User: The site on large ribosomal subunit protein bL33c mixes arginines, lysines and glutamates with small nonpolar patches, spread over strands and loops. How can an antibody Fv cover such a surface without burying charges that have no partner?

The target: MAKGKDARVTVILECTRCVRNGVNKQSIGISRYITQKNRHNTPSRLELRKFCPRCYKHTIHGEIKK

The starting Fv: VH: QVQLVQSGAEVKKPGASVKVSCKASGYTFTDATIHWVRQAPGQGLEWMGRIYIRNDLIKYAPRLQDRVTMTRDTSTSTVYMELSSLRSEDTAVYYCARDINFNWDYWGQGTTVTVSS VL: DVVMTQSPLSLPVTLGQPASISCKSSQSPLEDGGENYLNWFQQRPGQSPRRLIYEISNRASGVPDRFSGSGSGTDFTLKISRVEAEDVGVYYCMQDGGFVTTFGQGTRLEIK

Predicted structure:
């Protein structure tokens, strides 16, 4: 039984502050990170503070809803 | 021209619920976070929560999380805040505010909610 | 939760004189892994709040240059170099770098 593997899921975290085609277009697109979480330990949507190269700041990145 | 237009004043009894709307115009609705902030008579501003519109990602103030619900409708560019189990201390002006890139640049006109027996 | 503490809470000022408002946070943004997203808002009587300062020291569009913000760490200051009659109102600091947002208690500026 691979119950430990069933608990870990891949999630995509997206910057909550980016604009897709903002006024200051130093970078195009929205910052995303791919990570894994243990869904038993983190059942709600994951939020982490990560560097956003689009905003050039550390921002909260939130788990994308499928 | 960016605008946030809120629904009209409401009078409610204790134990009821209220749902306030905030209609956005003049910008790409999904680019922003919308915050809700309330202000009791003669008192300061209290943050209630926010909704990141693009992904429907919501954070509530811990003191209110059991009673507040925020939703959005991208087809009408409208955000909703519902507060349940109303008490007299919930009497306040309720504001929505737009936040783009940590910059709270536009506020709604406010919605007065009065809770009285 | 981050607590934002303003002082003074009431600030009577003579027209044309400077005013200074302090805002202190209970936590350093660096200790929480965040950055300083400290804002100042003005609320004139009977109106919605309006943005004055964002990111500690940047004046919002349309805000006169007599308003300035400064600070670092946990200590922040809003200054008005010469108070005018239209500056009457309540001033709030606000931090927005964490998972929750918090306001200071407000400082009521009055002309004496």

Reply: It has to balance charge pairing, hydrogen bonding and shape. Every statement about binding here comes from a prediction, with structures and outcomes both computed rather than measured. Binder residues carry HC or LC for heavy or light chain, and unprefixed residues are the target's. Numbering is sequential along each chain. Each design builds on the incumbent, the best so far, and is compared with it.

User: Which way do LC G33->I and LC E35->N, both in CDR-L1, shift affinity?

Reply: Neither way; predicted affinity is about unchanged. LC E35 lies against K57 and hydrogen bonds to H58, whereas the shorter asparagine finds no lasting partner. The isoleucine, like the glycine, only grazes R49. The LC D32 salt bridge to R49 also goes, while LC Y37 settles against K57, perhaps compensating. The start remains the incumbent.

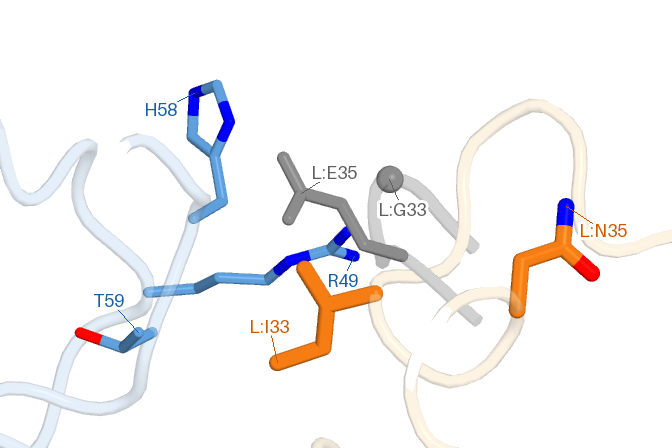
LC G33->I and LC E35->N, with the old binder overlaid on the new pose, old side chains gray, new ones orange, and target R49, H58 and T59 blue. The close-ups each come from a single predicted structure, whose polar contacts are dashed; a bond that most other predictions lack is treated as absent in the text.

User: Are HC T33->S and LC G98->R likely to hurt the interaction?

Reply: No, it is expected to stay about the same. In CDR-H1, serine gives up the threonine's faint contact with T16. In CDR-L3, arginine skims R49 and I60 just as glycine does, so its charge seems to count for little. Neither is kept.

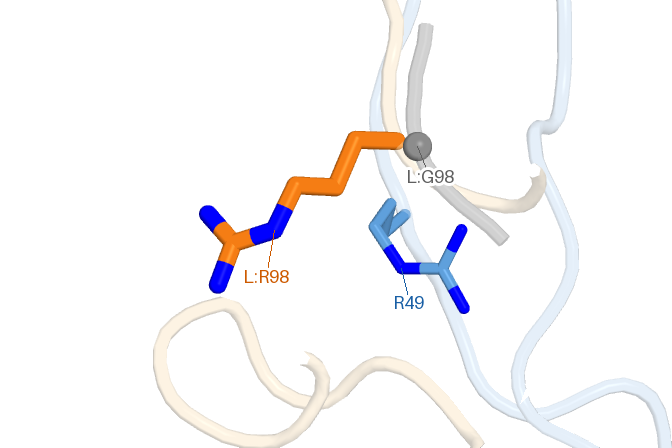
LC G98->R beside target R49.

User: Will the target be bound less tightly after LC G33->I alone?

Reply: No, about equally tightly in the prediction. Isoleucine trades a marginal contact with R49 for packing against H58, apparently too small a gain to displace the incumbent.

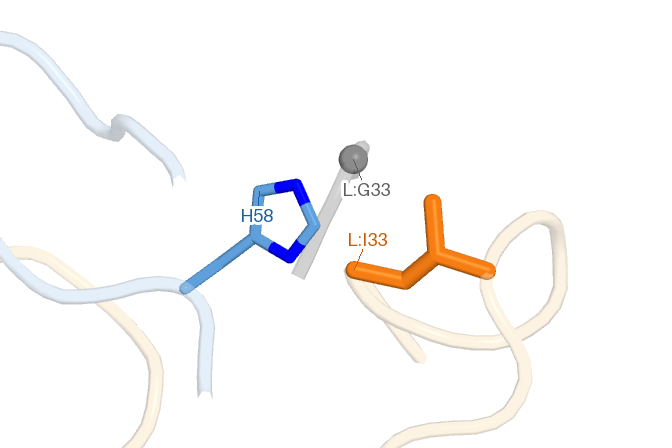
LC G33->I near target H58, with the old binder overlaid on the new pose.

User: Where does LC G33->Y move affinity?

Reply: Computed affinity hardly moves. The ring spans R49 and H58, and hydrogen bonds form elsewhere with T16 and R17. However, HC R54 loses its bond to the C18 backbone and LC D32 its salt bridge to R49. Gains and losses may cancel, and glycine stays.

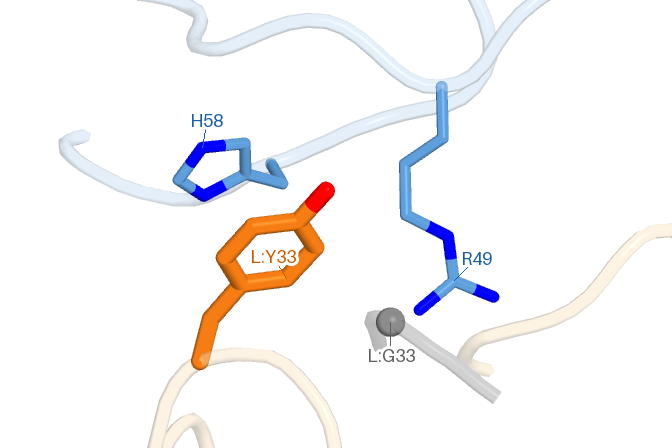
LC G33->Y near target R49 and H58, with the old binder overlaid on the new pose.

User: Would LC Y37->E with LC V100->L harm binding?

Reply: No, modelled binding is similar. In CDR-L1, the tyrosine's hydrogen bond to the H58 backbone gives way to a glutamate salt bridge with K57, plausibly an even trade. Neither valine nor leucine in CDR-L3 holds a target contact. The heavy chain gains contacts with E47 and R17 but loses others with C18 and V19. The incumbent stands.

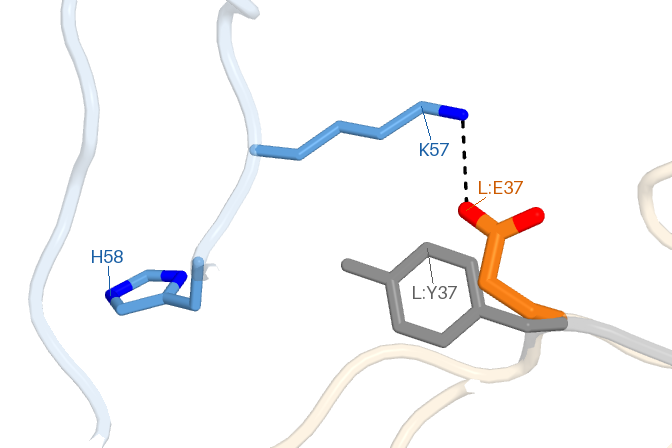
LC Y37->E with target K57 and H58.

User: Does HC I58->N loosen the hold on the target?

Reply: No, the predicted hold is much the same. Either residue at this CDR-H2 position only brushes E47, which may be why polarity matters so little here. LC Y37 picks up packing against K57, but the substitution is not retained.

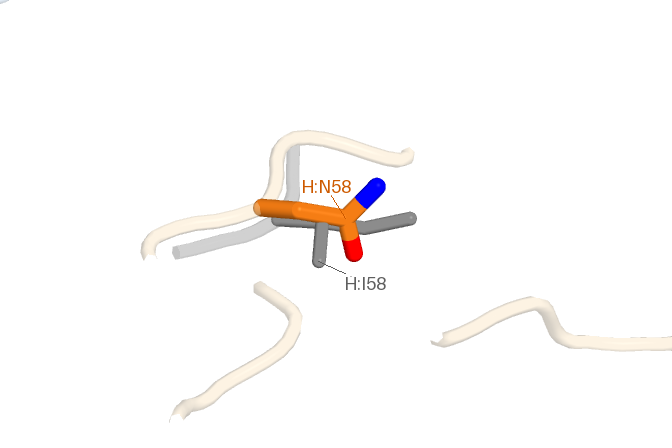
HC I58->N, with no target residue near enough to draw.

User: Predict the direction of affinity after LC D96->L.

Reply: Neither up nor down, by the calculation. The CDR-L3 aspartate pairs with R17, while leucine makes no stable contact. The LC D32 bridge to R49 disappears too, and LC Y37 gains contact with K57. Those charge pairs look dispensable, perhaps in part because R17 still has HC D99. The incumbent is unchanged.

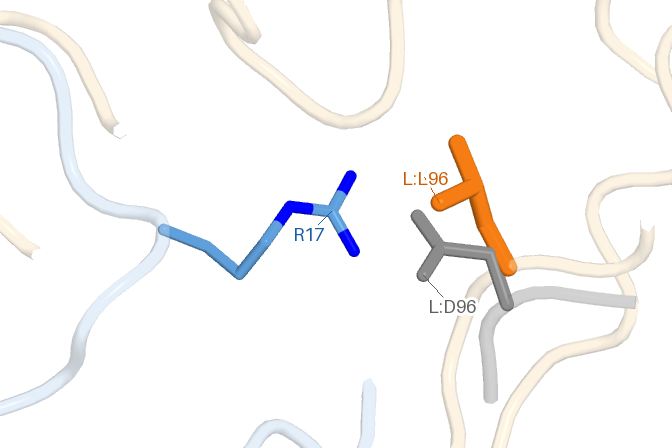
LC D96->L beside target R17.

User: Is the interaction likely to suffer from HC D31->E and LC Y37->W?

Reply: No, it is predicted to hold roughly level. The CDR-H1 aspartate rests on V19; the longer glutamate instead lies against R20 and hydrogen bonds to its backbone. Tryptophan loses the tyrosine's bond to the H58 backbone and only skirts R17, K57 and H58. One change may offset the other, and neither is adopted.

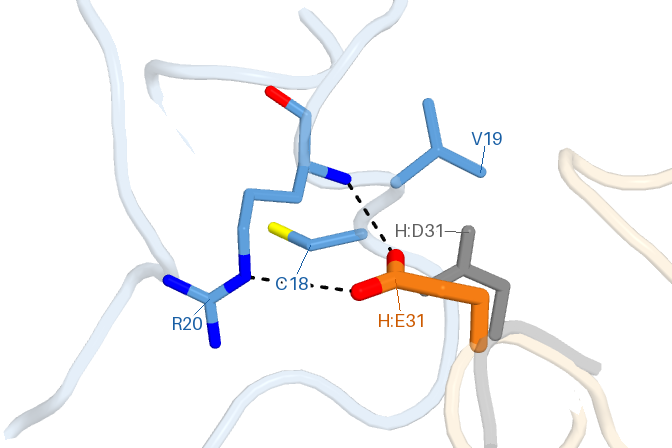
HC D31->E with target C18, V19 and R20.

User: Is the target held less tightly after HC Y52->W and LC D32->W?

Reply: No, far more tightly, according to the prediction. In CDR-H2, tyrosine packs only against T16, while tryptophan covers E14, T16 and G62. A broad indole plausibly suits this patch because glycine leaves room for a ring to lie close to the strands. In CDR-L1, the other tryptophan replaces the R49 salt bridge with a glancing contact, and HC R54 leaves I30. The contacts point toward HC W52, but the substitutions come together, so neither can claim the gain alone. Both enter the new incumbent.

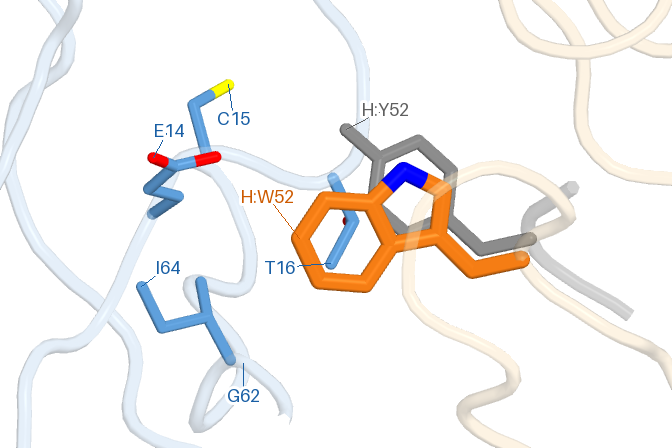
HC Y52->W among target E14, T16, G62 and I64.

User: Which way does affinity go with HC N55->E and HC N101->K?

Reply: Downward; predicted affinity drops sharply. HC N55 in CDR-H2 makes a backbone hydrogen bond with R45 and rests on I64, while HC N101 in CDR-H3 sits at the fringe of R17, V19 and K25. Lysine might be repelled by those basic neighbours, but this design cannot be placed reliably on the target, so no new contacts explain the loss. Both are discarded.

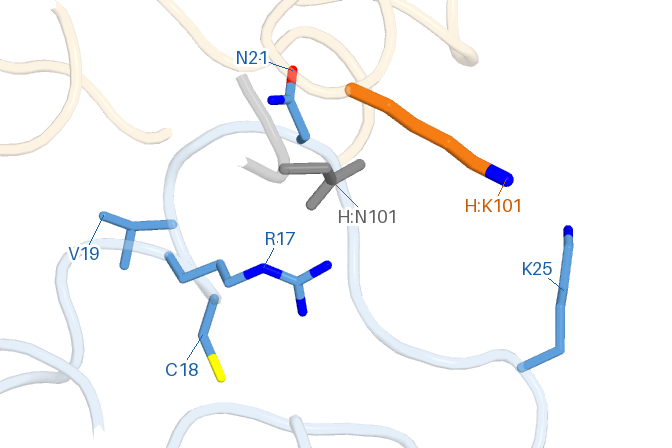
HC N101->K with target R17, V19 and K25.

User: Are HC W52->Y and LC W32->E likely to hurt?

Reply: Yes, computed binding is much weaker. Tyrosine shrinks the ring's footprint to T16, giving up E14 and G62, and glutamate lacks even the tryptophan's light touch on R49. Added packing elsewhere against I30 and K57 does not make up for it. This again suggests that the larger HC ring matters, though both positions change at once. The incumbent keeps its tryptophans.

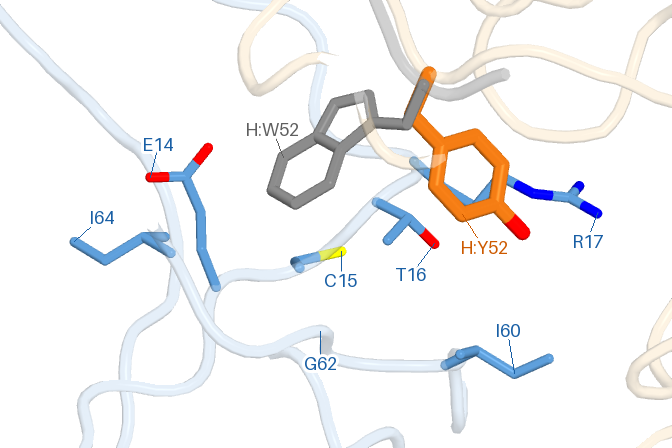
HC W52->Y among target E14, T16, G62 and I64.

User: Will LC G33->I on this incumbent make binding less tight?

Reply: Yes, less tight in the model. Glycine now makes a backbone hydrogen bond with H58, which isoleucine loses as it packs against R49; LC Y37 also gains contact with K57. The same substitution is neutral in the starting design, where there is no such bond to lose. Glycine may permit a loop shape that a branched residue resists, and it stays.

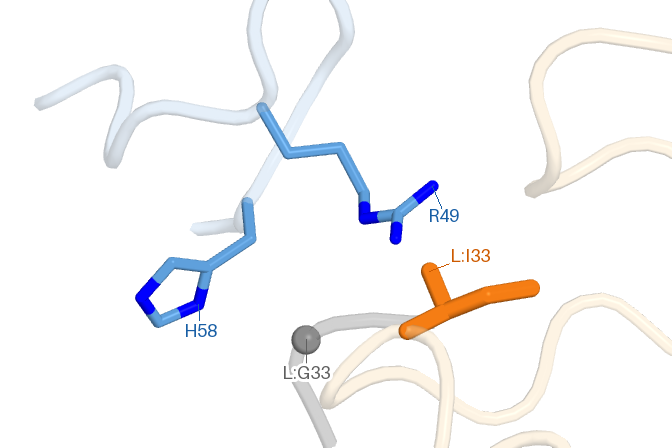
LC G33->I beside target R49 and H58.

User: In which direction does LC F99->T push affinity?

Reply: Downward; affinity is expected to fall. The CDR-L3 phenylalanine stretches across E47, L48 and I60, whereas threonine reaches only I60. The lost coverage of the strands seems to outweigh a salt bridge regained between HC R54 and E14. Phenylalanine is retained.

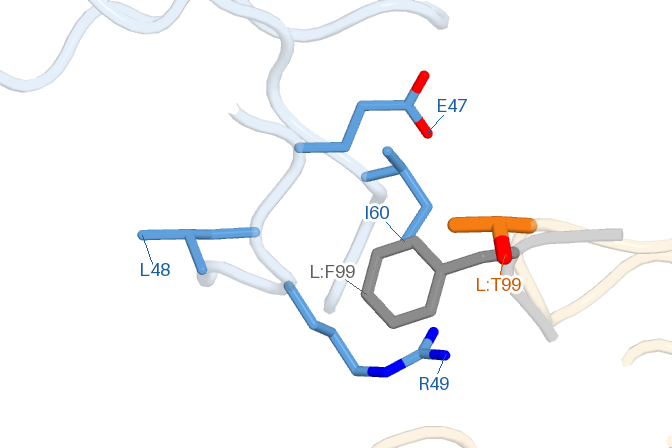
LC F99->T with target E47, L48, R49 and I60.

User: Would HC T33->I damage the interaction?

Reply: No, it is predicted to help. Threonine scarcely reaches T16, while isoleucine packs against R17, plausibly using the hydrocarbon stretch that arginine offers below its charged tip. HC W52 also extends onto I64 and HC R54 pairs with E14, although HC I100 loses V19. This design becomes the incumbent.

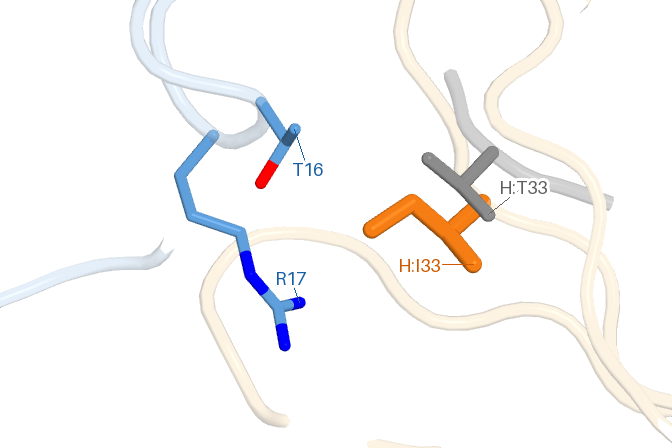
HC T33->I beside target T16 and R17.

User: Is the target bound more loosely after HC D31->Y?

Reply: No, modelled binding is about as tight. Aspartate and tyrosine both lean on V19, so the ring finds no new partner. Along with the earlier glutamate, this suggests a tolerant position. Aspartate stays.

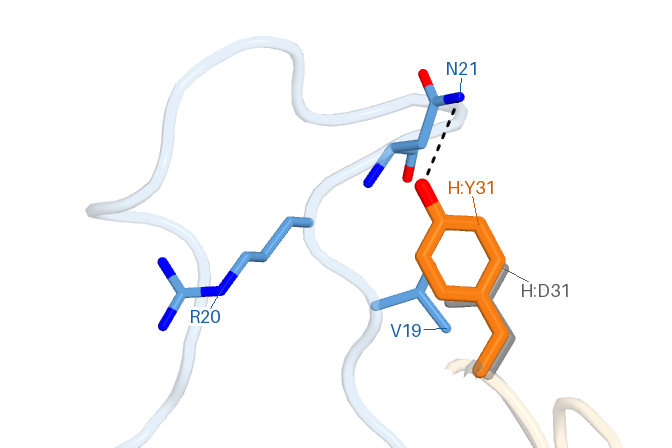
HC D31->Y near target V19, R20 and N21.

User: How do HC N55->L and HC D99->W shift affinity?

Reply: Downward, as computed. Leucine preserves the backbone bond with R45 and the packing against I64, and adds E14. In CDR-H3, tryptophan lies against R17 but cannot replace the aspartate's salt bridge. HC I33 also loses R17, and HC W52 loses I64. Crowding around a less well paired arginine is a plausible cause, though the substitutions are not tested separately. Neither is carried forward.

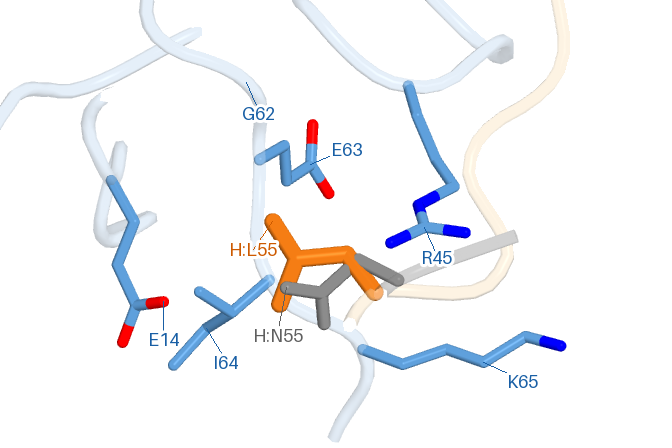
HC N55->L with target E14, R45 and I64.

User: Which design is best overall?

Reply: The one carrying HC T33->I, HC Y52->W and LC D32->W. Its predicted binding is far better than the start's, with moderate confidence in the modelled interface.

Its sequence: VH: QVQLVQSGAEVKKPGASVKVSCKASGYTFTDAIIHWVRQAPGQGLEWMGRIWIRNDLIKYAPRLQDRVTMTRDTSTSTVYMELSSLRSEDTAVYYCARDINFNWDYWGQGTTVTVSS VL: DVVMTQSPLSLPVTLGQPASISCKSSQSPLEWGGENYLNWFQQRPGQSPRRLIYEISNRASGVPDRFSGSGSGTDFTLKISRVEAEDVGVYYCMQDGGFVTTFGQGTRLEIK

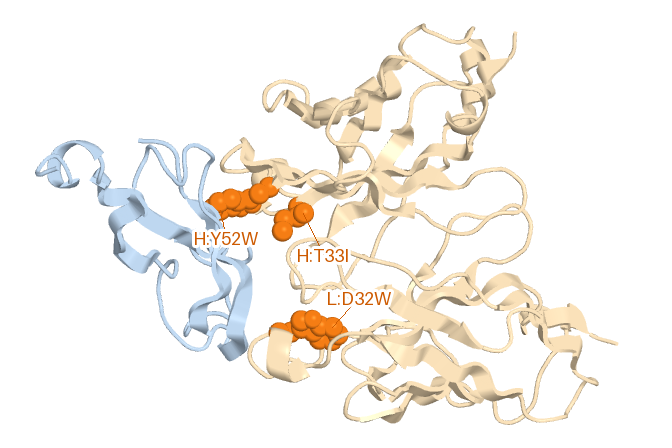
The whole final complex, with the target pale blue, the binder pale orange and side chains that differ from the start as orange spheres.

User: What does this target want from a binder?

Reply: The predictions favor broad aromatic packing surrounded by polar partners. HC W52 covers E14, T16, G62 and I64, though its benefit is seen only together with LC W32, and LC F99 covers E47, L48 and I60. R17 appears to suit nonpolar packing from HC I33 and HC F102 combined with the negative charge of HC D99. Around these, HC R50 pairs with E47, HC R54 with E14, HC D56 with K65 and LC E55 with K57, although none of these four is varied. Glycine is favored at LC 33 once its backbone engages H58.

They argue against shrinking those aromatic rings or putting isoleucine at that glycine. They also disfavor HC E55 with HC K101, and HC L55 with HC W99. Extra bulk at tolerant positions such as HC 31 and LC 98 brings no expected gain.